# Side-chain swaps in a nanobody against an AraC family regulator

The target is a bacterial AraC family transcriptional regulator, possibly a single domain of it.

Target sequence: MSLKISALRNLSAENTTYKQQLQEVQKLMAINYIKNYHIEIDEVAYLIGYSETSSFLRAFKKWTGQTITEFKETY

Starting nanobody, numbered sequentially rather than by an antibody scheme: QVQLVESGGGLVQAGGSLRLSCAASGRTFRAFIVGWFRQAPGKEREIVGAIGIKGGLTYYADSVRGRVTISRDYAQNTVYLQMNSLKPEDTAVYYCAAFARRPGASDDDGGYLAYWGQGTQVTVSS

Co-folded model of the target and the binder:
Amino acid sequence: MSLKISALRNLSAENTTYKQQLQEVQKLMAINYIKNYHIEIDEVAYLIGYSETSSFLRAFKKWTGQTITEFKETY
Amino acid sequence: QVQLVESGGGLVQAGGSLRLSCAASGRTFRAFIVGWFRQAPGKEREIVGAIGIKGGLTYYADSVRGRVTISRDYAQNTVYLQMNSLKPEDTAVYYCAAFARRPGASDDDGGYLAYWGQGTQVTVSS
Repeated sequence: MSLKISALRNLSAENTTYKQQLQEVQKLMAINYIKNYHIEIDEVAYLIGYSETSSFLRAFKKWTGQTITEFKETY
Repeated sequence: QVQLVESGGGLVQAGGSLRLSCAASGRTFRAFIVGWFRQAPGKEREIVGAIGIKGGLTYYADSVRGRVTISRDYAQNTVYLQMNSLKPEDTAVYYCAAFARRPGASDDDGGYLAYWGQGTQVTVSS
């Protein structure tokens, strides 16, 4: 059972929900940073809480269906 | 036990301003993304904006962009939502939430943390 005090709502379902909540916010922030701030991708990853850029790149493709390069071409 | 407590809500006339506060008790949320959300009666909870873990870069939803500002005071362990030019459609319960990974968790795996406040009512009269 996850024992994070105020974070708990439901045992296994809450951990999945918290992942979804964090990743949805991360997705919105990443898209905004890429579109509006023109900062380095390594820095985008760091600012939204990734320790490895490669992990962020995999997540971004999962969230959007596109690599960073492809995404920049379509907006 | 860590809790987020929102304050600063109330009744305000259209065109007015309010500043909401989200204070954390117990631990700093320096390593947390902090978001502001709102839920009007009969509607789903929607994001208002968020502030990142370092540097203070922000995101704002289109519906509020230009009218709100999120800031973080690390010394007071508090995040603020300044709302200006309020409209009746801004009437809602406003929630803050803090999101992070558990210490030591990998980027692709591990535990996740989400803490939510109890909410503060904002009512904007026409």

All the structures and binding effects we discuss are computed predictions, not measurements made at the bench.

1. We begin in CDR3 with p.Ala100Gly, which is predicted to improve binding. Both alanine and glycine only graze target Leu22, but binder Asp107 gains a hydrogen bond to target Ser55. Perhaps losing the methyl group lets the loop settle. This mutant becomes the current lead.

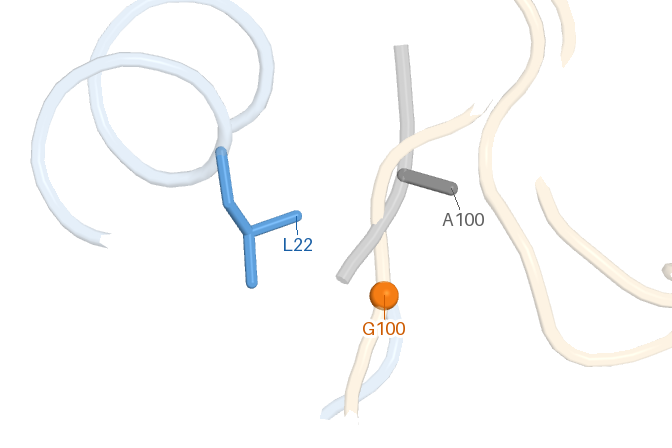
The p.Ala100Gly swap beside target Leu22, with the old side chain in gray, the new in orange and target residues in blue. Throughout, dashed lines are the polar contacts of just the one model drawn; the text counts only contacts that most of the models share.

2. For p.Ile53Leu/p.Tyr59Leu/p.Asp108Lys, the predicted effect is strongly negative. In CDR2, Leu53 keeps a backbone hydrogen bond with target Leu47 but trades Tyr46 for Gly49, and Leu59 loses target Asn32. In CDR3, reversing the charge at 108 breaks the salt bridge to target Arg58. That is a plausible culprit, though we cannot separate the three swaps.

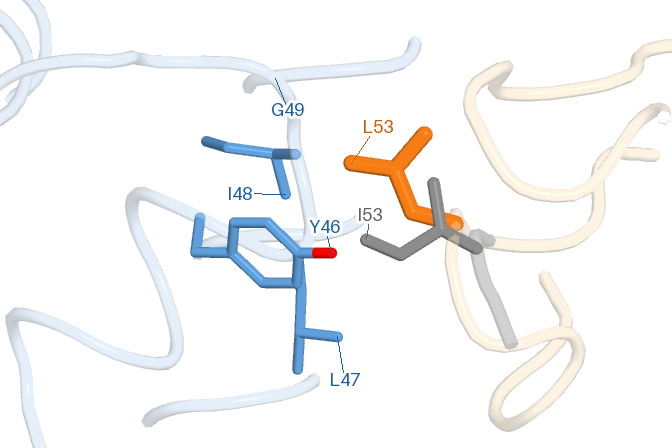
The p.Ile53Leu swap with target Tyr46, Leu47, Ile48 and Gly49, the old binder overlaid on the new pose.

3. The mutant p.Lys54Ser/p.Leu113Phe/p.Ala114Gly is expected to reduce affinity sharply. Ser54 still hydrogen-bonds to target Tyr46 but lacks lysine's long chain to lie against it. Gly114 nearly loses target Tyr18, which Phe113, like leucine, only brushes. Binder Asp107 also lets go of target Tyr50 and its hydrogen bonds to Ser51, so several losses may add up.

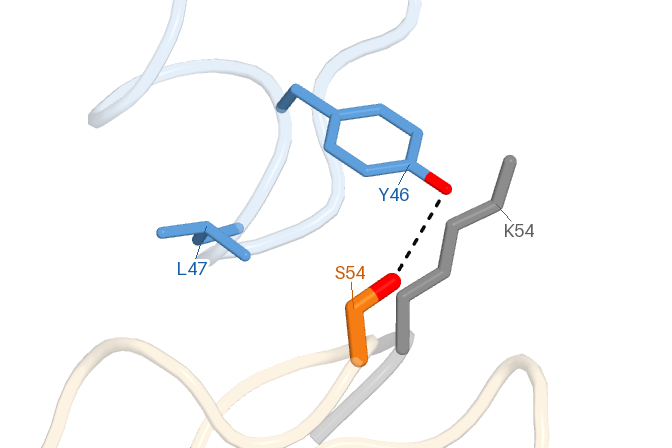
The p.Lys54Ser swap near target Tyr46 and Leu47.

4. With p.Gly111Arg in CDR3, predicted binding is essentially unchanged. Glycine has no stable contact, and arginine just reaches target Asn15. New hydrogen bonds appear from the neighboring binder backbone to Asn15, and from binder Arg101 to the backbone of target Gly49, yet bring no net gain. We keep the current lead.

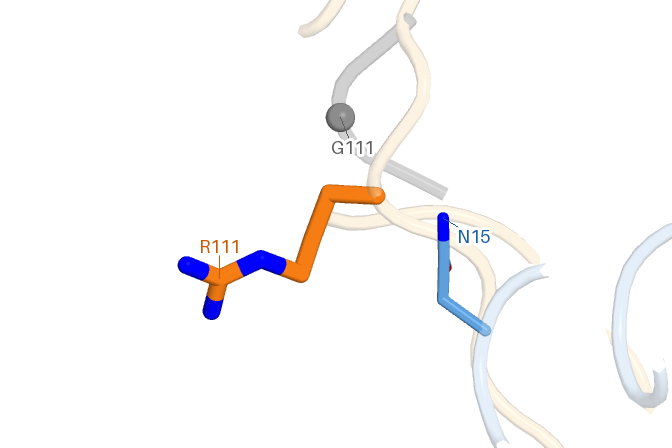
The p.Gly111Arg swap beside target Asn15.

5. Next, p.Ile33Val/p.Tyr112Ala/p.Leu113Asp is predicted to bind far worse. In the current lead, Ile33 of CDR1 rests against target Met29 and Ile48, Tyr112 covers target Tyr18, Lys19 and Leu22, and Leu113 skims Tyr18. The mutant cannot be placed reliably, so we can only suspect that shrinking two packing residues while adding a charge removes too much nonpolar contact.

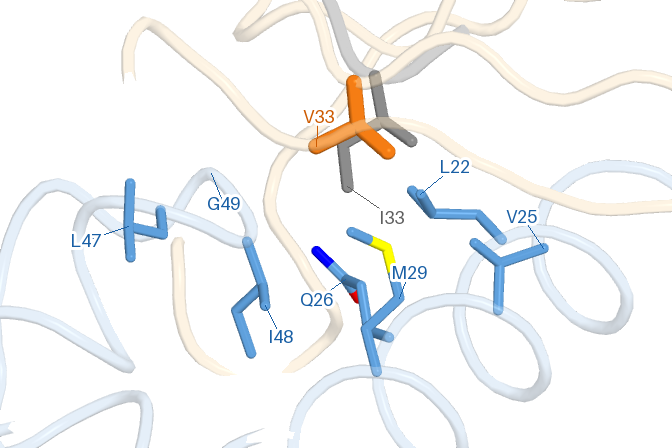
The p.Ile33Val swap with target Leu22, Val25, Gln26, Met29, Leu47, Ile48 and Gly49.

6. The predicted effect of p.Tyr59Met is about neutral. Tyrosine lies against target Leu28 and Asn32; methionine keeps Asn32 and exchanges Leu28 for Met29. Elsewhere, a few contacts form and binder Asp107 loses its bond to target Ser55. This CDR2 site seems not to require a ring, but the current lead stands.

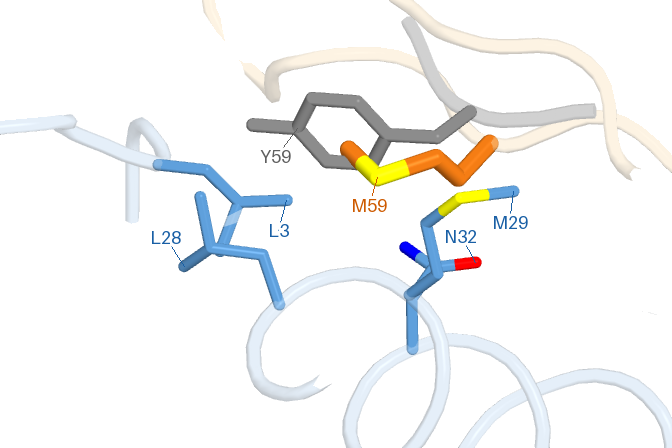
The p.Tyr59Met swap among target Leu3, Leu28, Met29 and Asn32.

7. Staying in CDR2, p.Lys54Arg/p.Leu57Ala/p.Thr58Pro is expected to enhance affinity. Arg54 stays against target Tyr46, without lysine's hydrogen bond. Where Leu57 touches target Tyr33, Ile39 and Leu47, Ala57 meets Tyr37 and hydrogen-bonds through its backbone to Tyr33. Pro58, like threonine, makes only light contact, but may stiffen the loop. No single swap can take the credit, and we carry all three forward.

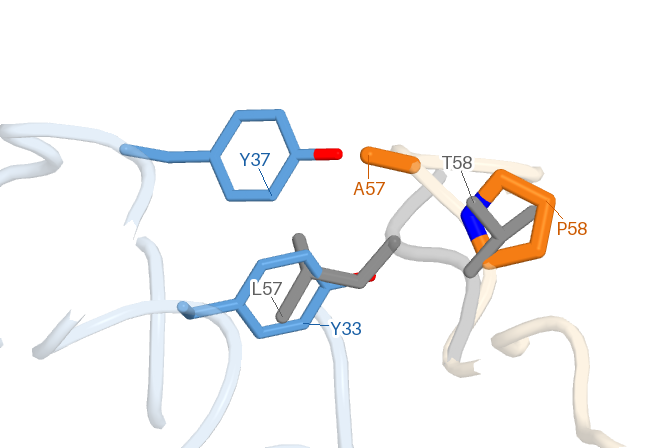
The p.Leu57Ala/p.Thr58Pro swaps beside target Tyr33 and Tyr37, with the old binder superposed on the new pose.

8. The combination p.Gly52Phe/p.Arg54Glu/p.Tyr112Ser is predicted to impair binding. Phe52 reaches target Tyr46, Leu47 and Gly49, far more than glycine does, but the nanobody shifts position. Glu54 replaces packing against Tyr46 with a backbone hydrogen bond, and Ser112 loses target Leu22. The added ring apparently cannot offset the other changes.

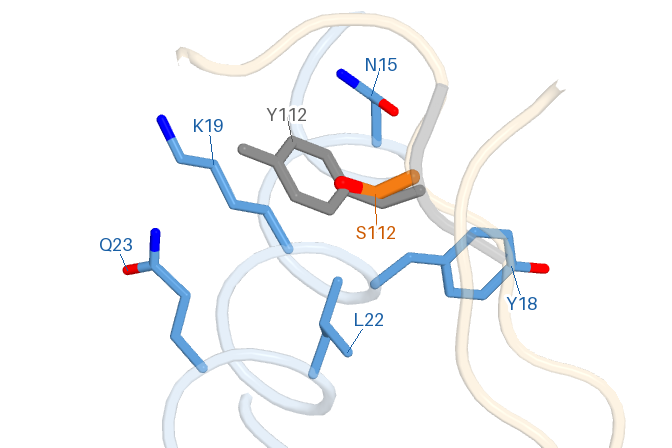
The p.Tyr112Ser swap with target Asn15, Tyr18, Lys19, Leu22 and Gln23.

9. At the start of CDR2, p.Ala50Val leaves predicted affinity about where it is. Either side chain sits against target Met29, while binder framework residue Ile47 loses target Leu28. The extra bulk seems merely tolerated, and we stay with alanine.

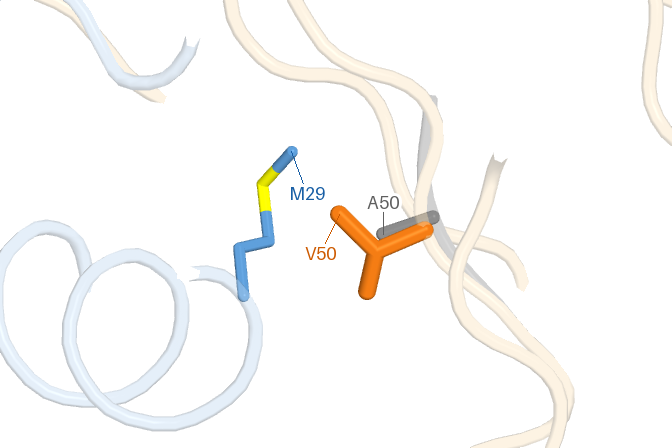
The p.Ala50Val swap beside target Met29, with the old binder overlaid on the new pose.

10. For p.Gly55Leu, the predicted effect is negative. Glycine only grazes target Tyr33, whereas leucine engages Tyr33, Ile39 and Leu47. But the nanobody moves. CDR1 gains contacts, while binder Ala57 loses its hydrogen bond to target Tyr33, Phe99 leaves target Gln21, and Arg101 leaves target Leu22. Filling one hydrophobic patch may cost the fit elsewhere.

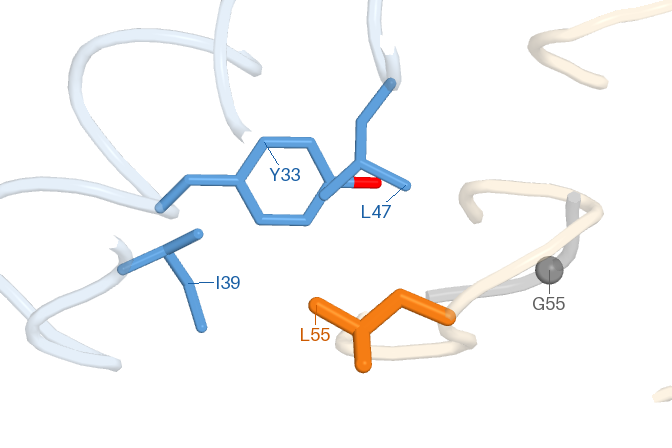
The p.Gly55Leu swap among target Tyr33, Ile39 and Leu47.

11. Back in CDR3, p.Gly100Tyr is expected to reduce affinity. Glycine lies just within reach of target Leu22, but tyrosine finds no lasting partner, and the pose changes. Despite new CDR1 contacts, binder Tyr112 loses target Tyr18, and framework Trp116 loses its hydrogen bond to target Gln21. With glycine also outperforming alanine, we infer that this position favors minimal bulk.

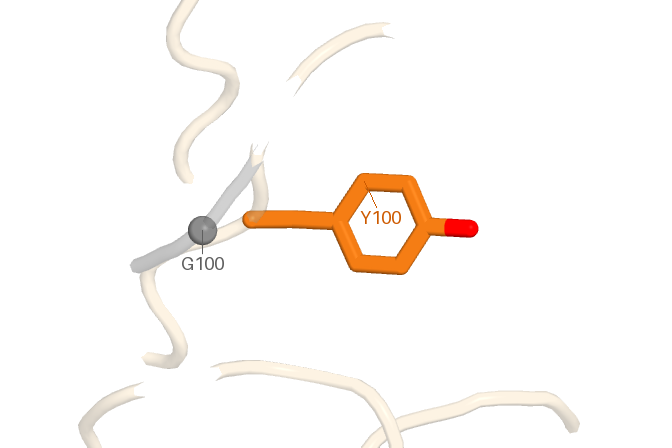
The p.Gly100Tyr swap, with the old binder superposed on the new pose and no target residue near enough to draw.

12. The mutant p.Ala57Leu/p.Tyr112Phe/p.Leu113Ile is predicted to bind worse. Leu57 keeps alanine's interactions and adds packing against target Tyr33. Phe112 covers the same target residues as tyrosine, and Ile113 still just brushes target Tyr18. These contacts do not explain the decline.

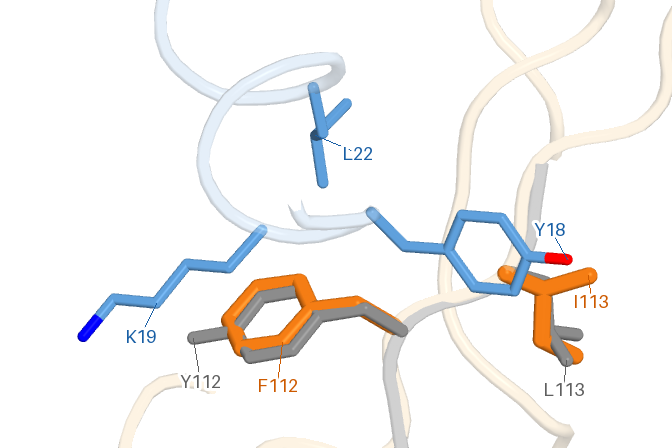
The p.Tyr112Phe/p.Leu113Ile swaps near target Tyr18, Lys19 and Leu22, with the old binder overlaid on the new pose.

13. On its own, p.Pro58Gln is predicted to impair binding. Proline lightly touches target Asn32 and Tyr37. Glutamine gains a backbone hydrogen bond to Asn32, but binder Ala57 comes away from Tyr37. Proline's value may therefore lie in shaping CDR2 for its neighbor.

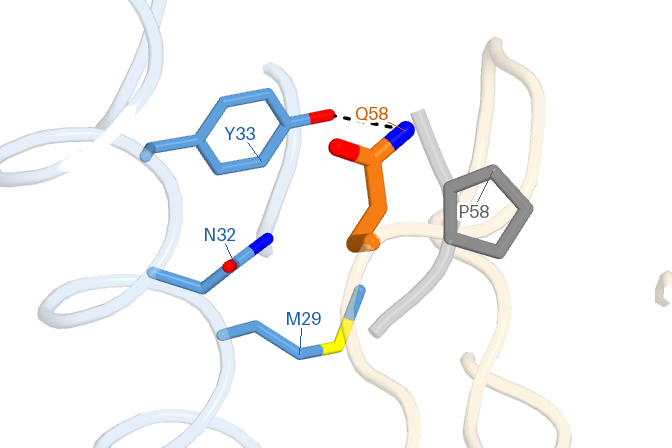
The p.Pro58Gln swap near target Met29, Asn32 and Tyr33, with the old binder superposed on the new pose.

14. Adding a hydroxyl in CDR3 with p.Phe99Tyr has a negative predicted effect. Both rings lie against target Gln21, Leu22 and Val25, so the contacts offer no explanation. Possibly the hydroxyl gives up water in this largely nonpolar spot without finding a partner.

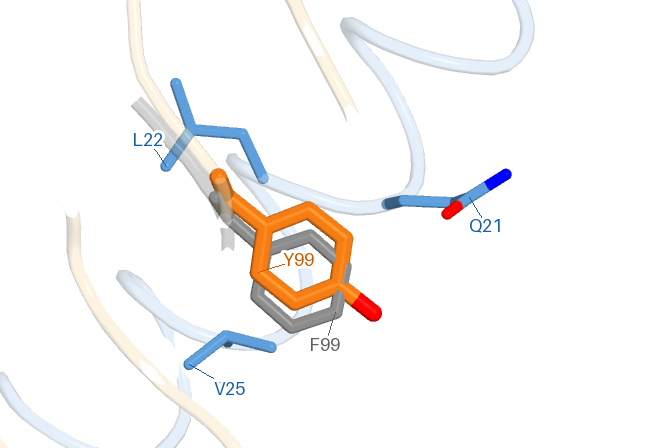
The p.Phe99Tyr swap beside target Gln21, Leu22 and Val25.

15. With p.Ala114Lys, we expect a large reduction in affinity. Lysine keeps alanine's contact with target Tyr18 and adds packing and a hydrogen bond to target Gln21, while binder Trp116 loses its own bond to Gln21. A long, charged side chain probably crowds a site that suits a methyl group.

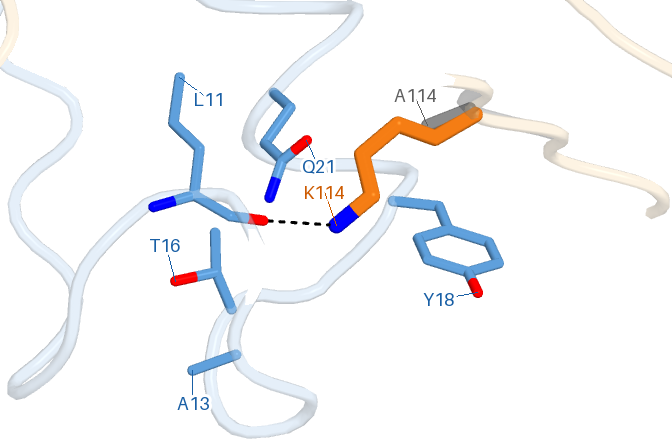
The p.Ala114Lys swap with target Leu11, Ala13, Thr16, Tyr18 and Gln21, the old binder overlaid on the new pose.

16. The mutant p.Arg54Ala/p.Tyr112His/p.Leu113Val is predicted to bind worse. Ala54 still meets target Tyr46, Val113 remains marginal at target Tyr18, and binder Arg45 picks up target Leu8. The smaller, more polar ring of His112 loses target Leu22, which may matter, although the swaps are not tested separately.

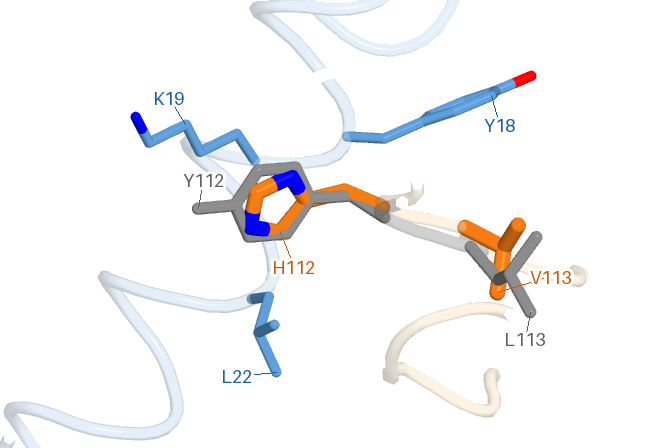
The p.Tyr112His/p.Leu113Val swaps near target Tyr18, Lys19 and Leu22, with the old binder superposed on the new pose.

17. In CDR2, p.Ile53Gly is predicted to improve binding. Isoleucine's contact with target Gly49 disappears, as does that of binder Ala50 with target Met29. However, binder Arg54 now rests against Gly49 and hydrogen-bonds to the backbone of target Tyr50. Glycine seemingly gives arginine the room or flexibility to reach them. This becomes the current lead.

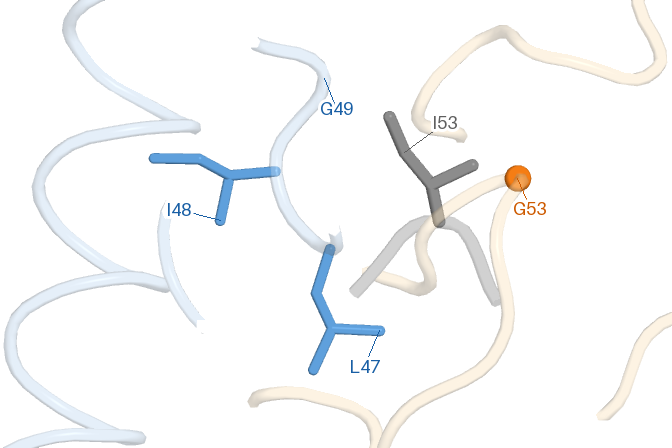
The p.Ile53Gly swap beside target Leu47, Ile48 and Gly49.

18. For p.Asp107Asn in CDR3, the predicted effect is negligible. Aspartate nestles against target Tyr50, Ser51 and Ser55, hydrogen-bonding to Ser51 and to the backbone of Ser51 and Glu52. Asparagine makes only a hydrogen bond to Ser55. The contacts do not tell us why this costs so little, and we retain aspartate.

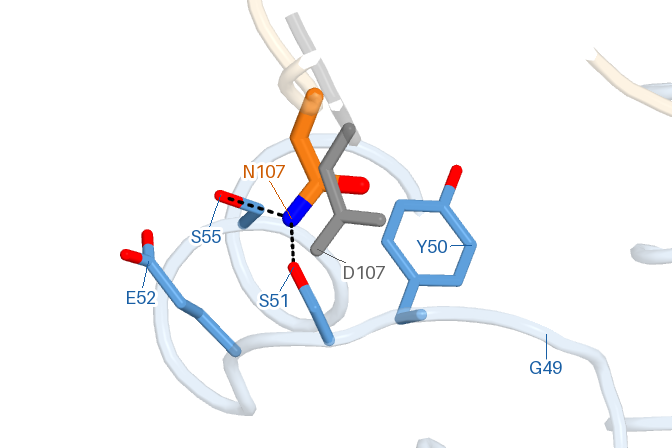
The p.Asp107Asn swap with target Gly49, Tyr50, Ser51, Glu52 and Ser55.

Our best design is therefore mutant 17, carrying p.Ile53Gly/p.Lys54Arg/p.Leu57Ala/p.Thr58Pro/p.Ala100Gly. It is predicted to bind far better than the starting nanobody, with a confidently modelled interface.

Final sequence: QVQLVESGGGLVQAGGSLRLSCAASGRTFRAFIVGWFRQAPGKEREIVGAIGGRGGAPYYADSVRGRVTISRDYAQNTVYLQMNSLKPEDTAVYYCAAFGRRPGASDDDGGYLAYWGQGTQVTVSS

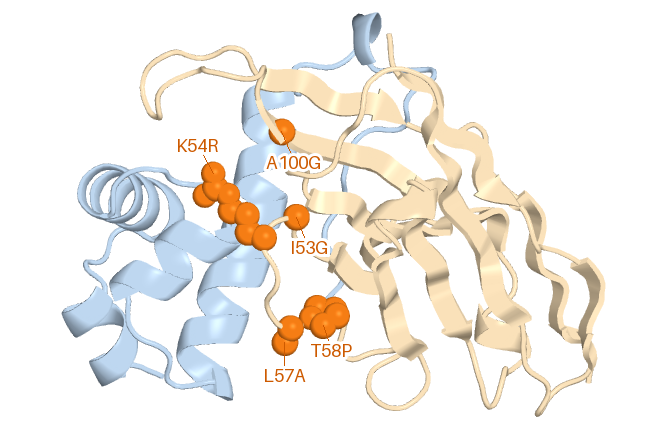
The whole final complex, with the target in pale blue, the binder in pale orange and side chains that differ from the start as orange spheres.

So what does this target want? Along its helical face from Tyr18 to Met29, the predictions favor nonpolar and aromatic partners: binder Phe99 at Leu22 and Val25, a small Ala114 at Tyr18, and Ile33 at Met29. Binder Trp116 hydrogen-bonds to target Gln21. They also favor Tyr112 across target Tyr18, Lys19 and Leu22, although it is only ever swapped in combination.

In CDR2, the predictions favor a compact loop. Gly53 accompanies a long Arg54 that reaches the target backbone at Tyr46 and Tyr50, while Ala57 and Pro58 sit by target Tyr33 and Tyr37. Position 59 accepts tyrosine or methionine. In CDR3, they favor glycine at 100, an aspartate or asparagine at 107 near target Ser55 and, more tentatively, an acidic residue at 108 facing target Arg58.

They disfavor bulk at binder positions 55 and 100, glutamine at 58, a hydroxyl on the ring at 99 and lysine at 114. Extra contacts alone are a poor guide here: the predicted gains come from designs that trim a side chain, apparently letting its neighbors fit better.